Designing a nanobody against a Paenibacillus helix-turn-helix protein

The binder, a nanobody, covers a patch of helices and loops where charged and hydrophobic side chains lie close together. That surface belongs to an HTH cro/C1-type domain-containing protein from Paenibacillus, and the sequence here may be one domain of it. All structures and effects on binding come from computer prediction, not from laboratory testing.

Target sequence: MQKRRIIKSNLKELLIKNGIDQKALHKLTNVREATIGEMAKDENKTFSRESINAIIKALDIKSIEELISIVEESEDKNS

Starting nanobody: EVQLVESGGGLVQPGGSLRLSCTASGMISIDNIMGWYRQAPGNQRELAATIFSDGDTDYADSVKGRFTISRDKNTVYLQMNSLKPEDTAVYYCHLVLLRDNVIIGKYWGQGTQVTVSS

Folding the sequences together gives this model.
Amino acid sequence: MQKRRIIKSNLKELLIKNGIDQKALHKLTNVREATIGEMAKDENKTFSRESINAIIKALDIKSIEELISIVEESEDKNS
Amino acid sequence: EVQLVESGGGLVQPGGSLRLSCTASGMISIDNIMGWYRQAPGNQRELAATIFSDGDTDYADSVKGRFTISRDKNTVYLQMNSLKPEDTAVYYCHLVLLRDNVIIGKYWGQGTQVTVSS
């Protein structure tokens, strides 16, 4: 079966790297906790420009690939 | 420059308690977040508890009701009750310095081992 390339949110890894939790990011960015939660689970359907801008500012991100990357789709349903 | 000094780890039986402490040496007069993260062998470091400058707190679901984070000036504490074997990990103190809602400094302690075993 051929694998396609898809977008992956790296927010969970970024939160661990920066030593902050989802509540802290909400406080820093005013991005809704539900949106942050979905992004951390890589389950968000959209990326709003305003949310991305706020997150890159708060976490001092220099390259979008730190937050959003291209990966090959996995057929494995478990983590 | 800020240094974090942790203490309070050790070996305890299931159901026991431990109290971790972490003191930030240096001047901390700006907005900040302090907390405790933990890492078991072979796993990623994960949040245990955080405390904000305004006294608000946050806990991992796995520790809610058993762990209590508190703070006195530059010292943060983690009271760990009803300890379970799955709580076994190295616990790291963490400090995030903030200016205008931007992270301007991140500091980790050296870690203190907590082992819960019969």
């Amino acid at each position: 079966m051929q694998k396609r390339r898809i977008i992956k949110s790296n927010l969970k890894e970024l939160l661990i790297k920066n030593g902050i939790d989802q509540k802290a990011l909400h406080k820093l960015t005013n991005v809704r906790e539900a949106t942050i939660g979905e992004m951390a689970k890589d389950e968000n359907k959209t990326f709003s420009r305003e949310s991305i801008n706020a997150i890159i500012k708060a976490l001092d991100i220099k390259s979008i690939e730190e937050l959003i990357s291209i990966v090959e789709e996995s057929e494995d349903k478990n983590s | 420059e800020v240094q974090l000094v942790e203490s309070g780890g050790g070996l305890v039986q299931p159901g026991g308690s431990l109290r971790l402490s972490c003191t930030a040496s240096g001047m901390i007069s700006i907005d900040n977040i302090m907390g405790w993260y933990r890492q078991a062998p072979g796993n990623q470091r994960e949040l245990a508890a955080t405390i904000f400058s305004d006294g608000d707190t946050d806990y991992a679901d796995s520790v809610k009701g058993r762990f209590t984070i508190s703070r006195d000036k530059n010292t943060v504490y983690l009271q760990m009750n009803s300890l379970k074997p799955e709580d076994t990990a190295v616990y790291y103190c963490h400090l995030v310095l903030l200016r205008d809602n931007v992270i301007i400094g991140k500091y980790w302690g050296q870690g203190t081992q907590v082992t819960v075993s019969s």

Residues are numbered sequentially along each chain, not by an antibody scheme. Every swap is made in the binder, and each step is compared with the parent sequence, the best design up to that point.

Step 1. Q: Binder Asp54, in CDR2, forms a salt bridge with target Lys27. Should glutamate in place of Asp54 be avoided? A: Yes, predicted binding drops. Glu54 keeps the bridge, but binder Phe52 loses contact with target Lys23. The charge is unchanged, so the longer side chain may be nudging the loop out of position.

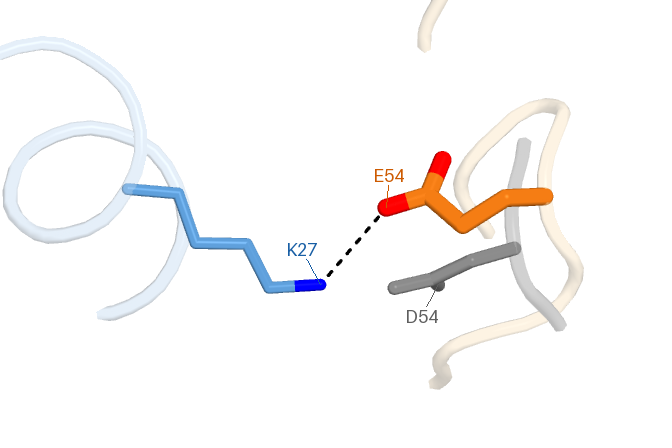
Glutamate in place of Asp54 near target Lys27, with the old side chain gray, the new one orange and target residues blue. The close-ups each come from a single predicted structure, whose polar contacts are dashed; the discussion ignores those that don't recur across predictions.

Step 2. Q: Binder Ile33, in CDR1, grazes target Ile20 and Ala24. Ile103, in CDR3, rests against target Asn18 and Ile20 and shares a backbone hydrogen bond with Ala58. Do valine in place of Ile33 and phenylalanine in place of Ile103 strengthen binding? A: No, predicted binding gets much weaker, and no reliable complex emerges. The ring may be too bulky for position 103, though either swap could be responsible.

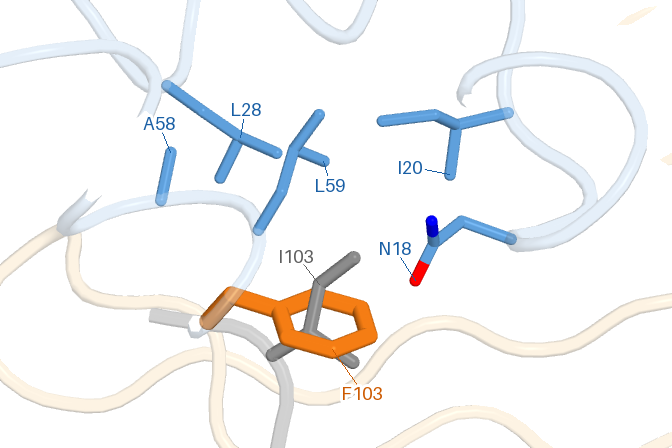
Phenylalanine in place of Ile103, with target Asn18, Ile20, Leu28, Ala58 and Leu59.

Step 3. Q: Binder Asp58, in CDR2, lies against target Lys23 and the like-charged Asp21. Lys106, in CDR3, touches and hydrogen-bonds to target Asn18. What's the likely effect of tyrosine in place of Asp58 with threonine in place of Lys106? A: Likely a loss in binding. Tyr58 meets the same neighbors without the repulsion, but the short Thr106 hardly reaches Asn18. Binder Phe52, Asp56 and Thr57 all lose contacts with target Lys23, which may outweigh the relief.

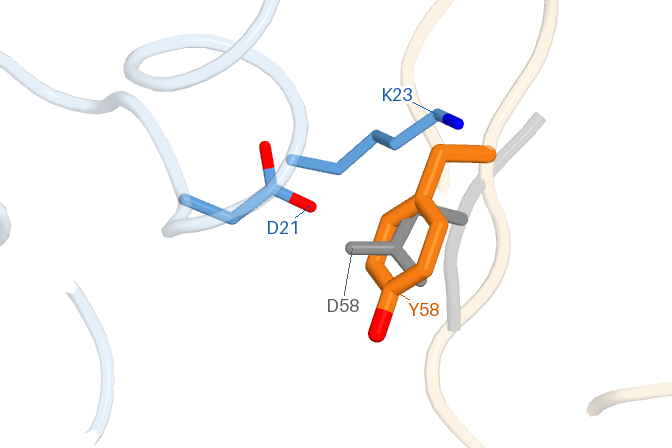
Tyrosine in place of Asp58, with target Asp21 and Lys23.

Step 4. Q: Binder Asp56, in CDR2, forms salt bridges with target Lys23 and Lys27 and leans on the latter. Can a variant with asparagine in place of Asp56 out-bind the parent sequence? A: No, it is predicted to fall far short, with no dependable binding position. Asparagine is about the same size but neutral, which suggests that the two lysines need a negative charge here.

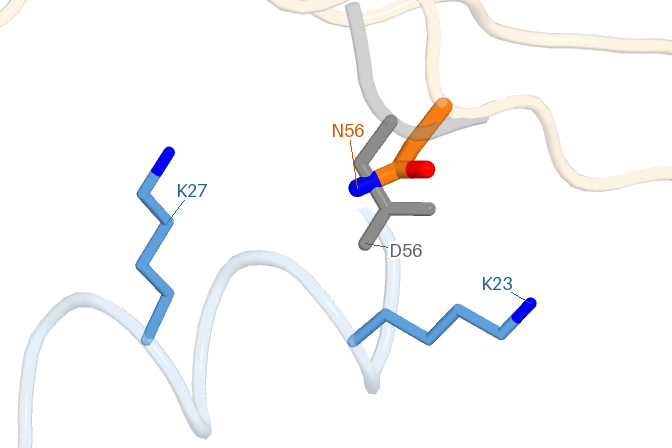
Asparagine in place of Asp56, with target Lys23 and Lys27.

Step 5. Q: Binder Phe52, in CDR2, lies across target Lys23, Ala24 and Lys27, while Asn101, in CDR3, touches target Leu28. Verdict on tyrosine in place of Phe52 with glycine in place of Asn101? A: Strongly detrimental in the prediction, which leaves the binder's placement uncertain. The added hydroxyl might fit poorly, or glycine might loosen CDR3; this step cannot separate the two.

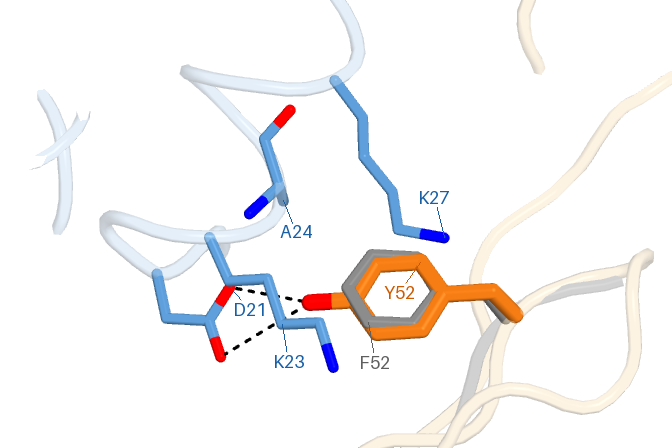
Tyrosine in place of Phe52, with target Asp21, Lys23, Ala24 and Lys27.

Step 6. Q: With tryptophan in place of Phe52, the binder's ring on target Lys23, Ala24 and Lys27, does the variant gain or lose affinity? A: Neither; predicted affinity is about the same. Trp52 keeps Ala24 and Lys27 and trades Lys23 for Leu28, while binder Asp56 stops leaning on Lys27. The larger ring seems to cover the helix about equally well, and the parent sequence stays.

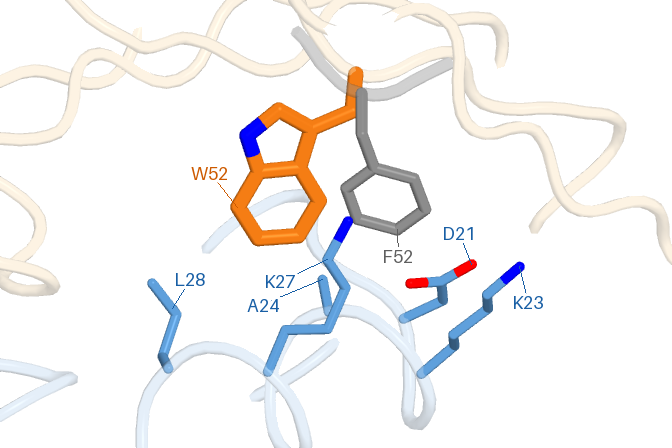
Tryptophan in place of Phe52, with target Asp21, Lys23, Ala24, Lys27 and Leu28.

Step 7. Q: Beside Phe52 and its contacts with target Lys23, Ala24 and Lys27, binder Thr57 hydrogen-bonds to Lys23 through its backbone. Should isoleucine in place of both Phe52 and Thr57 be avoided? A: Yes, predicted binding drops sharply, and the model finds no convincing arrangement. A branched side chain may not replace a flat ring, although the swap at 57 could also disturb CDR2.

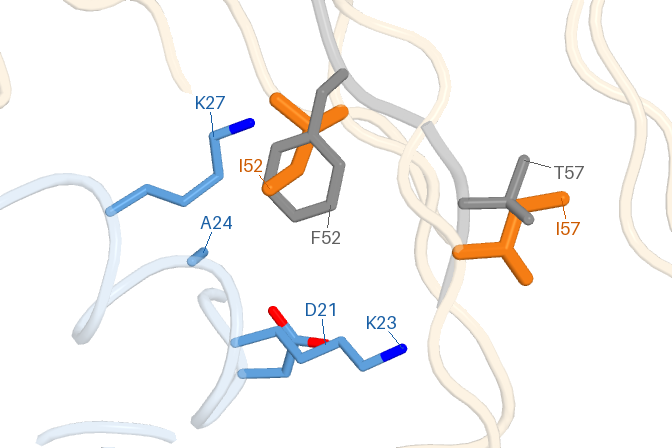
Isoleucine in place of Phe52 and Thr57, with target Asp21, Lys23, Ala24 and Lys27.

Step 8. Q: Binder Asp58 sits against target Asp21 and Lys23, and Asn101 against target Leu28. Do histidine in place of Asp58 and glycine in place of Asn101 strengthen binding? A: No, computed binding gets weaker. His58 touches only Lys23, and Gly101 just brushes target Leu28 and Ala58. Binder Phe52 also slips off Lys23, and Asp56 no longer leans on Lys27. Thinner packing in both loops may explain the loss.

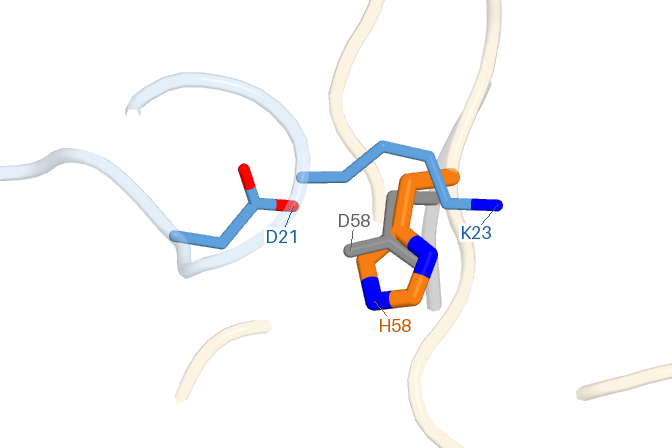
Histidine in place of Asp58, with target Asp21 and Lys23.

Step 9. Q: Binder Asp56 bridges target Lys23 and Lys27, and Ile103 meets target Asn18, Ile20 and Ala58. What's the likely effect of tyrosine in place of Asp56 with phenylalanine in place of Ile103? A: Likely a large loss in binding, with no trustworthy complex. Losing the charge at 56 could be enough, judging by step 4, so the role of Phe103 remains open.

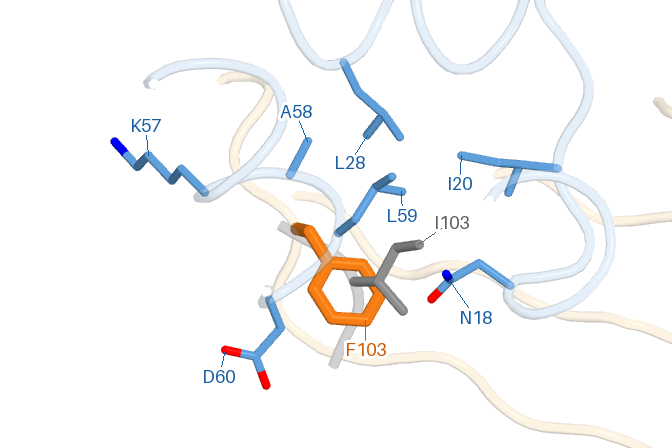
Phenylalanine in place of Ile103, with target Asn18, Ile20, Leu28 and Lys57 through Asp60.

Step 10. Q: Binder Asp58 touches target Lys23 and the like-charged Asp21, whereas Leu97, in CDR3, has no steady target contact. Can a variant with serine in place of both Asp58 and Leu97 out-bind the parent sequence? A: Yes, the prediction says it can. Ser58 hydrogen-bonds to Asp21, and Ser97 still makes no lasting contact. Replacing repulsion with a small hydrogen-bond donor is a plausible reason, though neither swap is tested alone. Both serines enter the parent sequence.

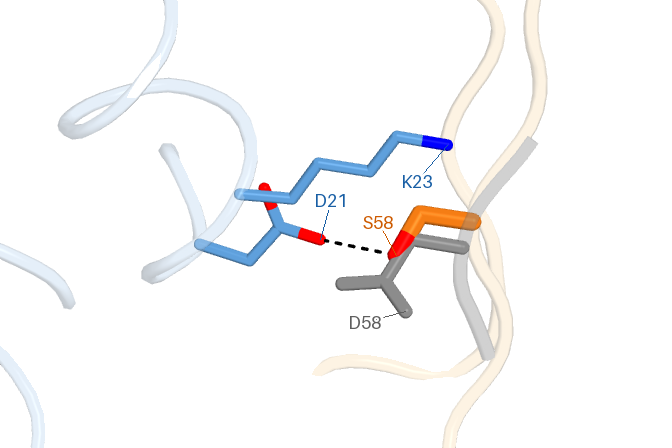
Serine in place of Asp58, with target Asp21 and Lys23.

Step 11. Q: Binder Phe52 covers target Lys23, Ala24 and Lys27, and Leu98, in CDR3, rests on target Leu28. Verdict on leucine in place of Phe52 with asparagine in place of Leu98? A: Predicted to be strongly detrimental. Leu52 reaches only Lys27, the polar Asn98 now meets Leu28, and binder Asp56 loses its bridge to Lys23. Binder Ile33 gains a contact with target Ala24 and Thr50 a hydrogen bond to Asp21, apparently too little to offset the reduced hydrophobic cover.

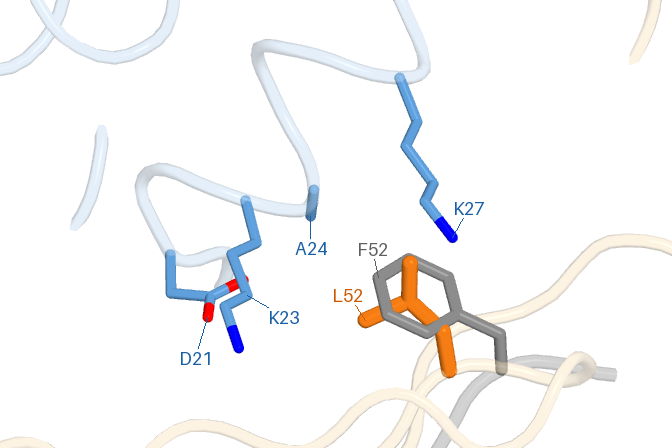
Leucine in place of Phe52, with target Asp21, Lys23, Ala24 and Lys27.

Step 12. Q: Binder Lys106 lies along target Asn18 and hydrogen-bonds to it. Does tyrosine in place of Lys106 gain or lose affinity? A: It loses a great deal of predicted affinity, and the binder has no clear placement. A rigid, neutral ring probably cannot imitate the long, flexible donor that reaches Asn18.

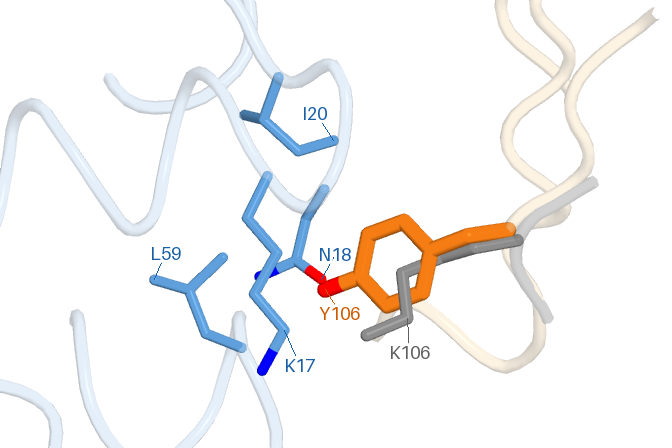
Tyrosine in place of Lys106, with target Lys17, Asn18, Ile20 and Leu59.

Step 13. Q: Binder Val102, in CDR3, rests against target Lys57. Should threonine in place of Val102 be avoided? A: No, it greatly boosts predicted binding. Thr102 hydrogen-bonds to both the backbone and side chain of Lys57, and the backbone of binder Asp100 gains a hydrogen bond to that lysine too. Threonine keeps valine's shape while adding a hydroxyl, which seems to suit this polar helix end. Thr102 joins the parent sequence.

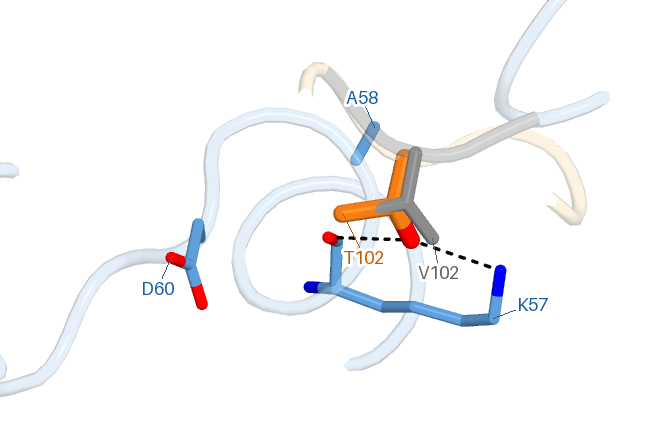
Threonine in place of Val102, with target Lys57, Ala58 and Asp60.

Step 14. Q: Binder Asp54 pairs with target Lys27, and Leu98 touches target Leu28. Do glutamine in place of Asp54 and phenylalanine in place of Leu98 strengthen binding? A: No, modelled binding gets much weaker. Phe98 still meets Leu28, but Gln54 holds no steady contact, and binder Asp56 loses its bridge to Lys23 and its packing against Lys27. The missing charge may loosen CDR2, though the new ring could contribute.

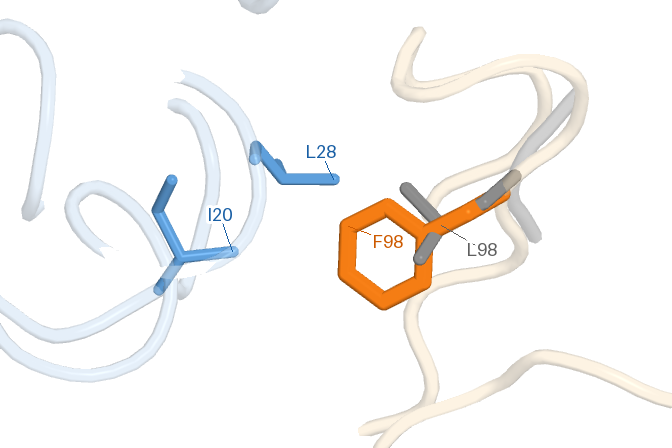
Phenylalanine in place of Leu98, with target Ile20 and Leu28.

Step 15. Q: Binder Phe52 spans target Lys23, Ala24 and Lys27, and Lys106 bonds to target Asn18. What's the likely effect of alanine in place of Phe52 with arginine in place of Lys106? A: Likely a large loss in binding. Ala52 has no stable contact, and binder Asp56 stops leaning on Lys27. Arg106 keeps Asn18 and adds a hydrogen bond to the backbone of target Leu59, while binder Gln44 and Val96 pick up target Ile16 and Gly19, respectively. The missing ring is the likelier cause, but is not isolated.

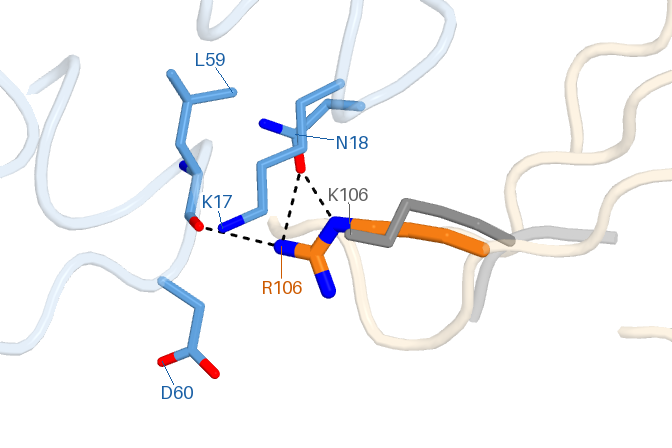
Arginine in place of Lys106, with target Lys17, Asn18, Leu59 and Asp60.

Step 16. Q: The backbone of binder Thr57 bonds to target Lys23, and Thr102 hydrogen-bonds to target Lys57. Can a variant with asparagine in place of Thr57 and alanine in place of Thr102 out-bind the parent sequence? A: No, it is expected to fall far short. Asn57 keeps the backbone bond, but Ala102 merely rests against target Lys57 and Ala58. Binder Phe52 and Asp56 also lose packing against Lys23 and Lys27, respectively. Losing the hydroxyl at 102 probably matters, given step 13.

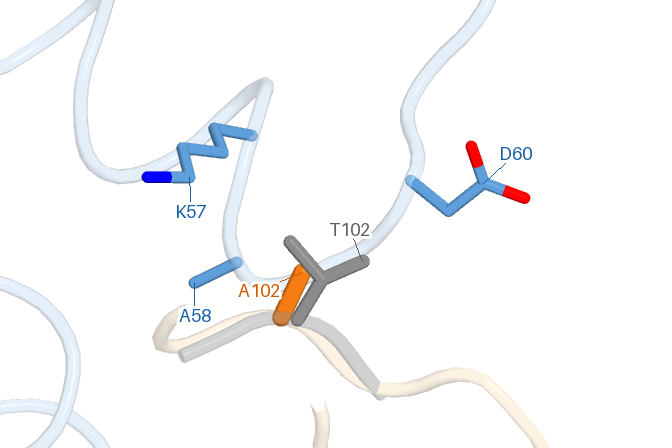
Alanine in place of Thr102, with target Lys57, Ala58 and Asp60.

Step 17. Q: Binder Ile103 nestles against target Asn18 and Ile20, its backbone bonded to that of Ala58. Verdict on serine in place of Ile103? A: Strongly detrimental by prediction, with no credible complex. Serine could still make a backbone bond, so the loss of a well-fitting hydrophobic side chain is the probable cause.

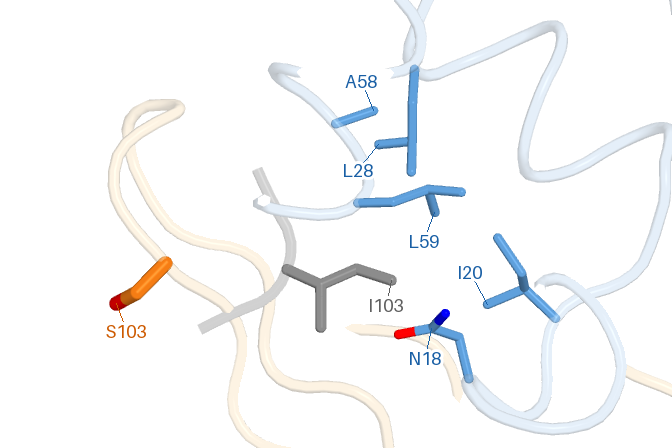
Serine in place of Ile103, laid onto the earlier design's pose, with target Asn18, Ile20, Leu28, Ala58 and Leu59.

The best design overall comes from step 13 and carries Ser58, Ser97 and Thr102. It is predicted to bind far better than the starting nanobody, through a confidently modelled interface.

Final nanobody: EVQLVESGGGLVQPGGSLRLSCTASGMISIDNIMGWYRQAPGNQRELAATIFSDGDTSYADSVKGRFTISRDKNTVYLQMNSLKPEDTAVYYCHLVSLRDNTIIGKYWGQGTQVTVSS

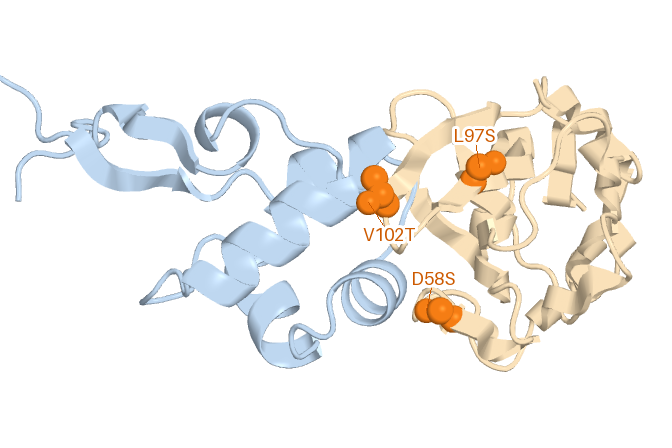
The final complex, with the target pale blue, the binder pale orange and side chains that differ from the start as orange spheres.

What does this target want from a binder? In CDR2, the predictions favor aspartates at 54 and 56 facing target Lys23 and Lys27, with phenylalanine or tryptophan at 52 covering the same helix. A small neutral donor at 58 appears to suit target Asp21, although serine is only tested alongside Ser97.

In CDR3, they favor threonine at 102 for target Lys57, isoleucine at 103 against target Asn18 and Ile20, and a long donor such as lysine at 106 for Asn18. Binder Leu98 and Asn101 touch target Leu28, while Tyr37, His94, Val96 and Trp108, never varied, hold the stretch from target Asn18 to Ile20.

The predictions argue against lengthening Asp54, neutralizing Asp56, putting serine at 103 or putting tyrosine at 106. Non-aromatic residues at 52 and rings at 58 or 103 also fare poorly, but only in paired swaps, so those warnings are less certain.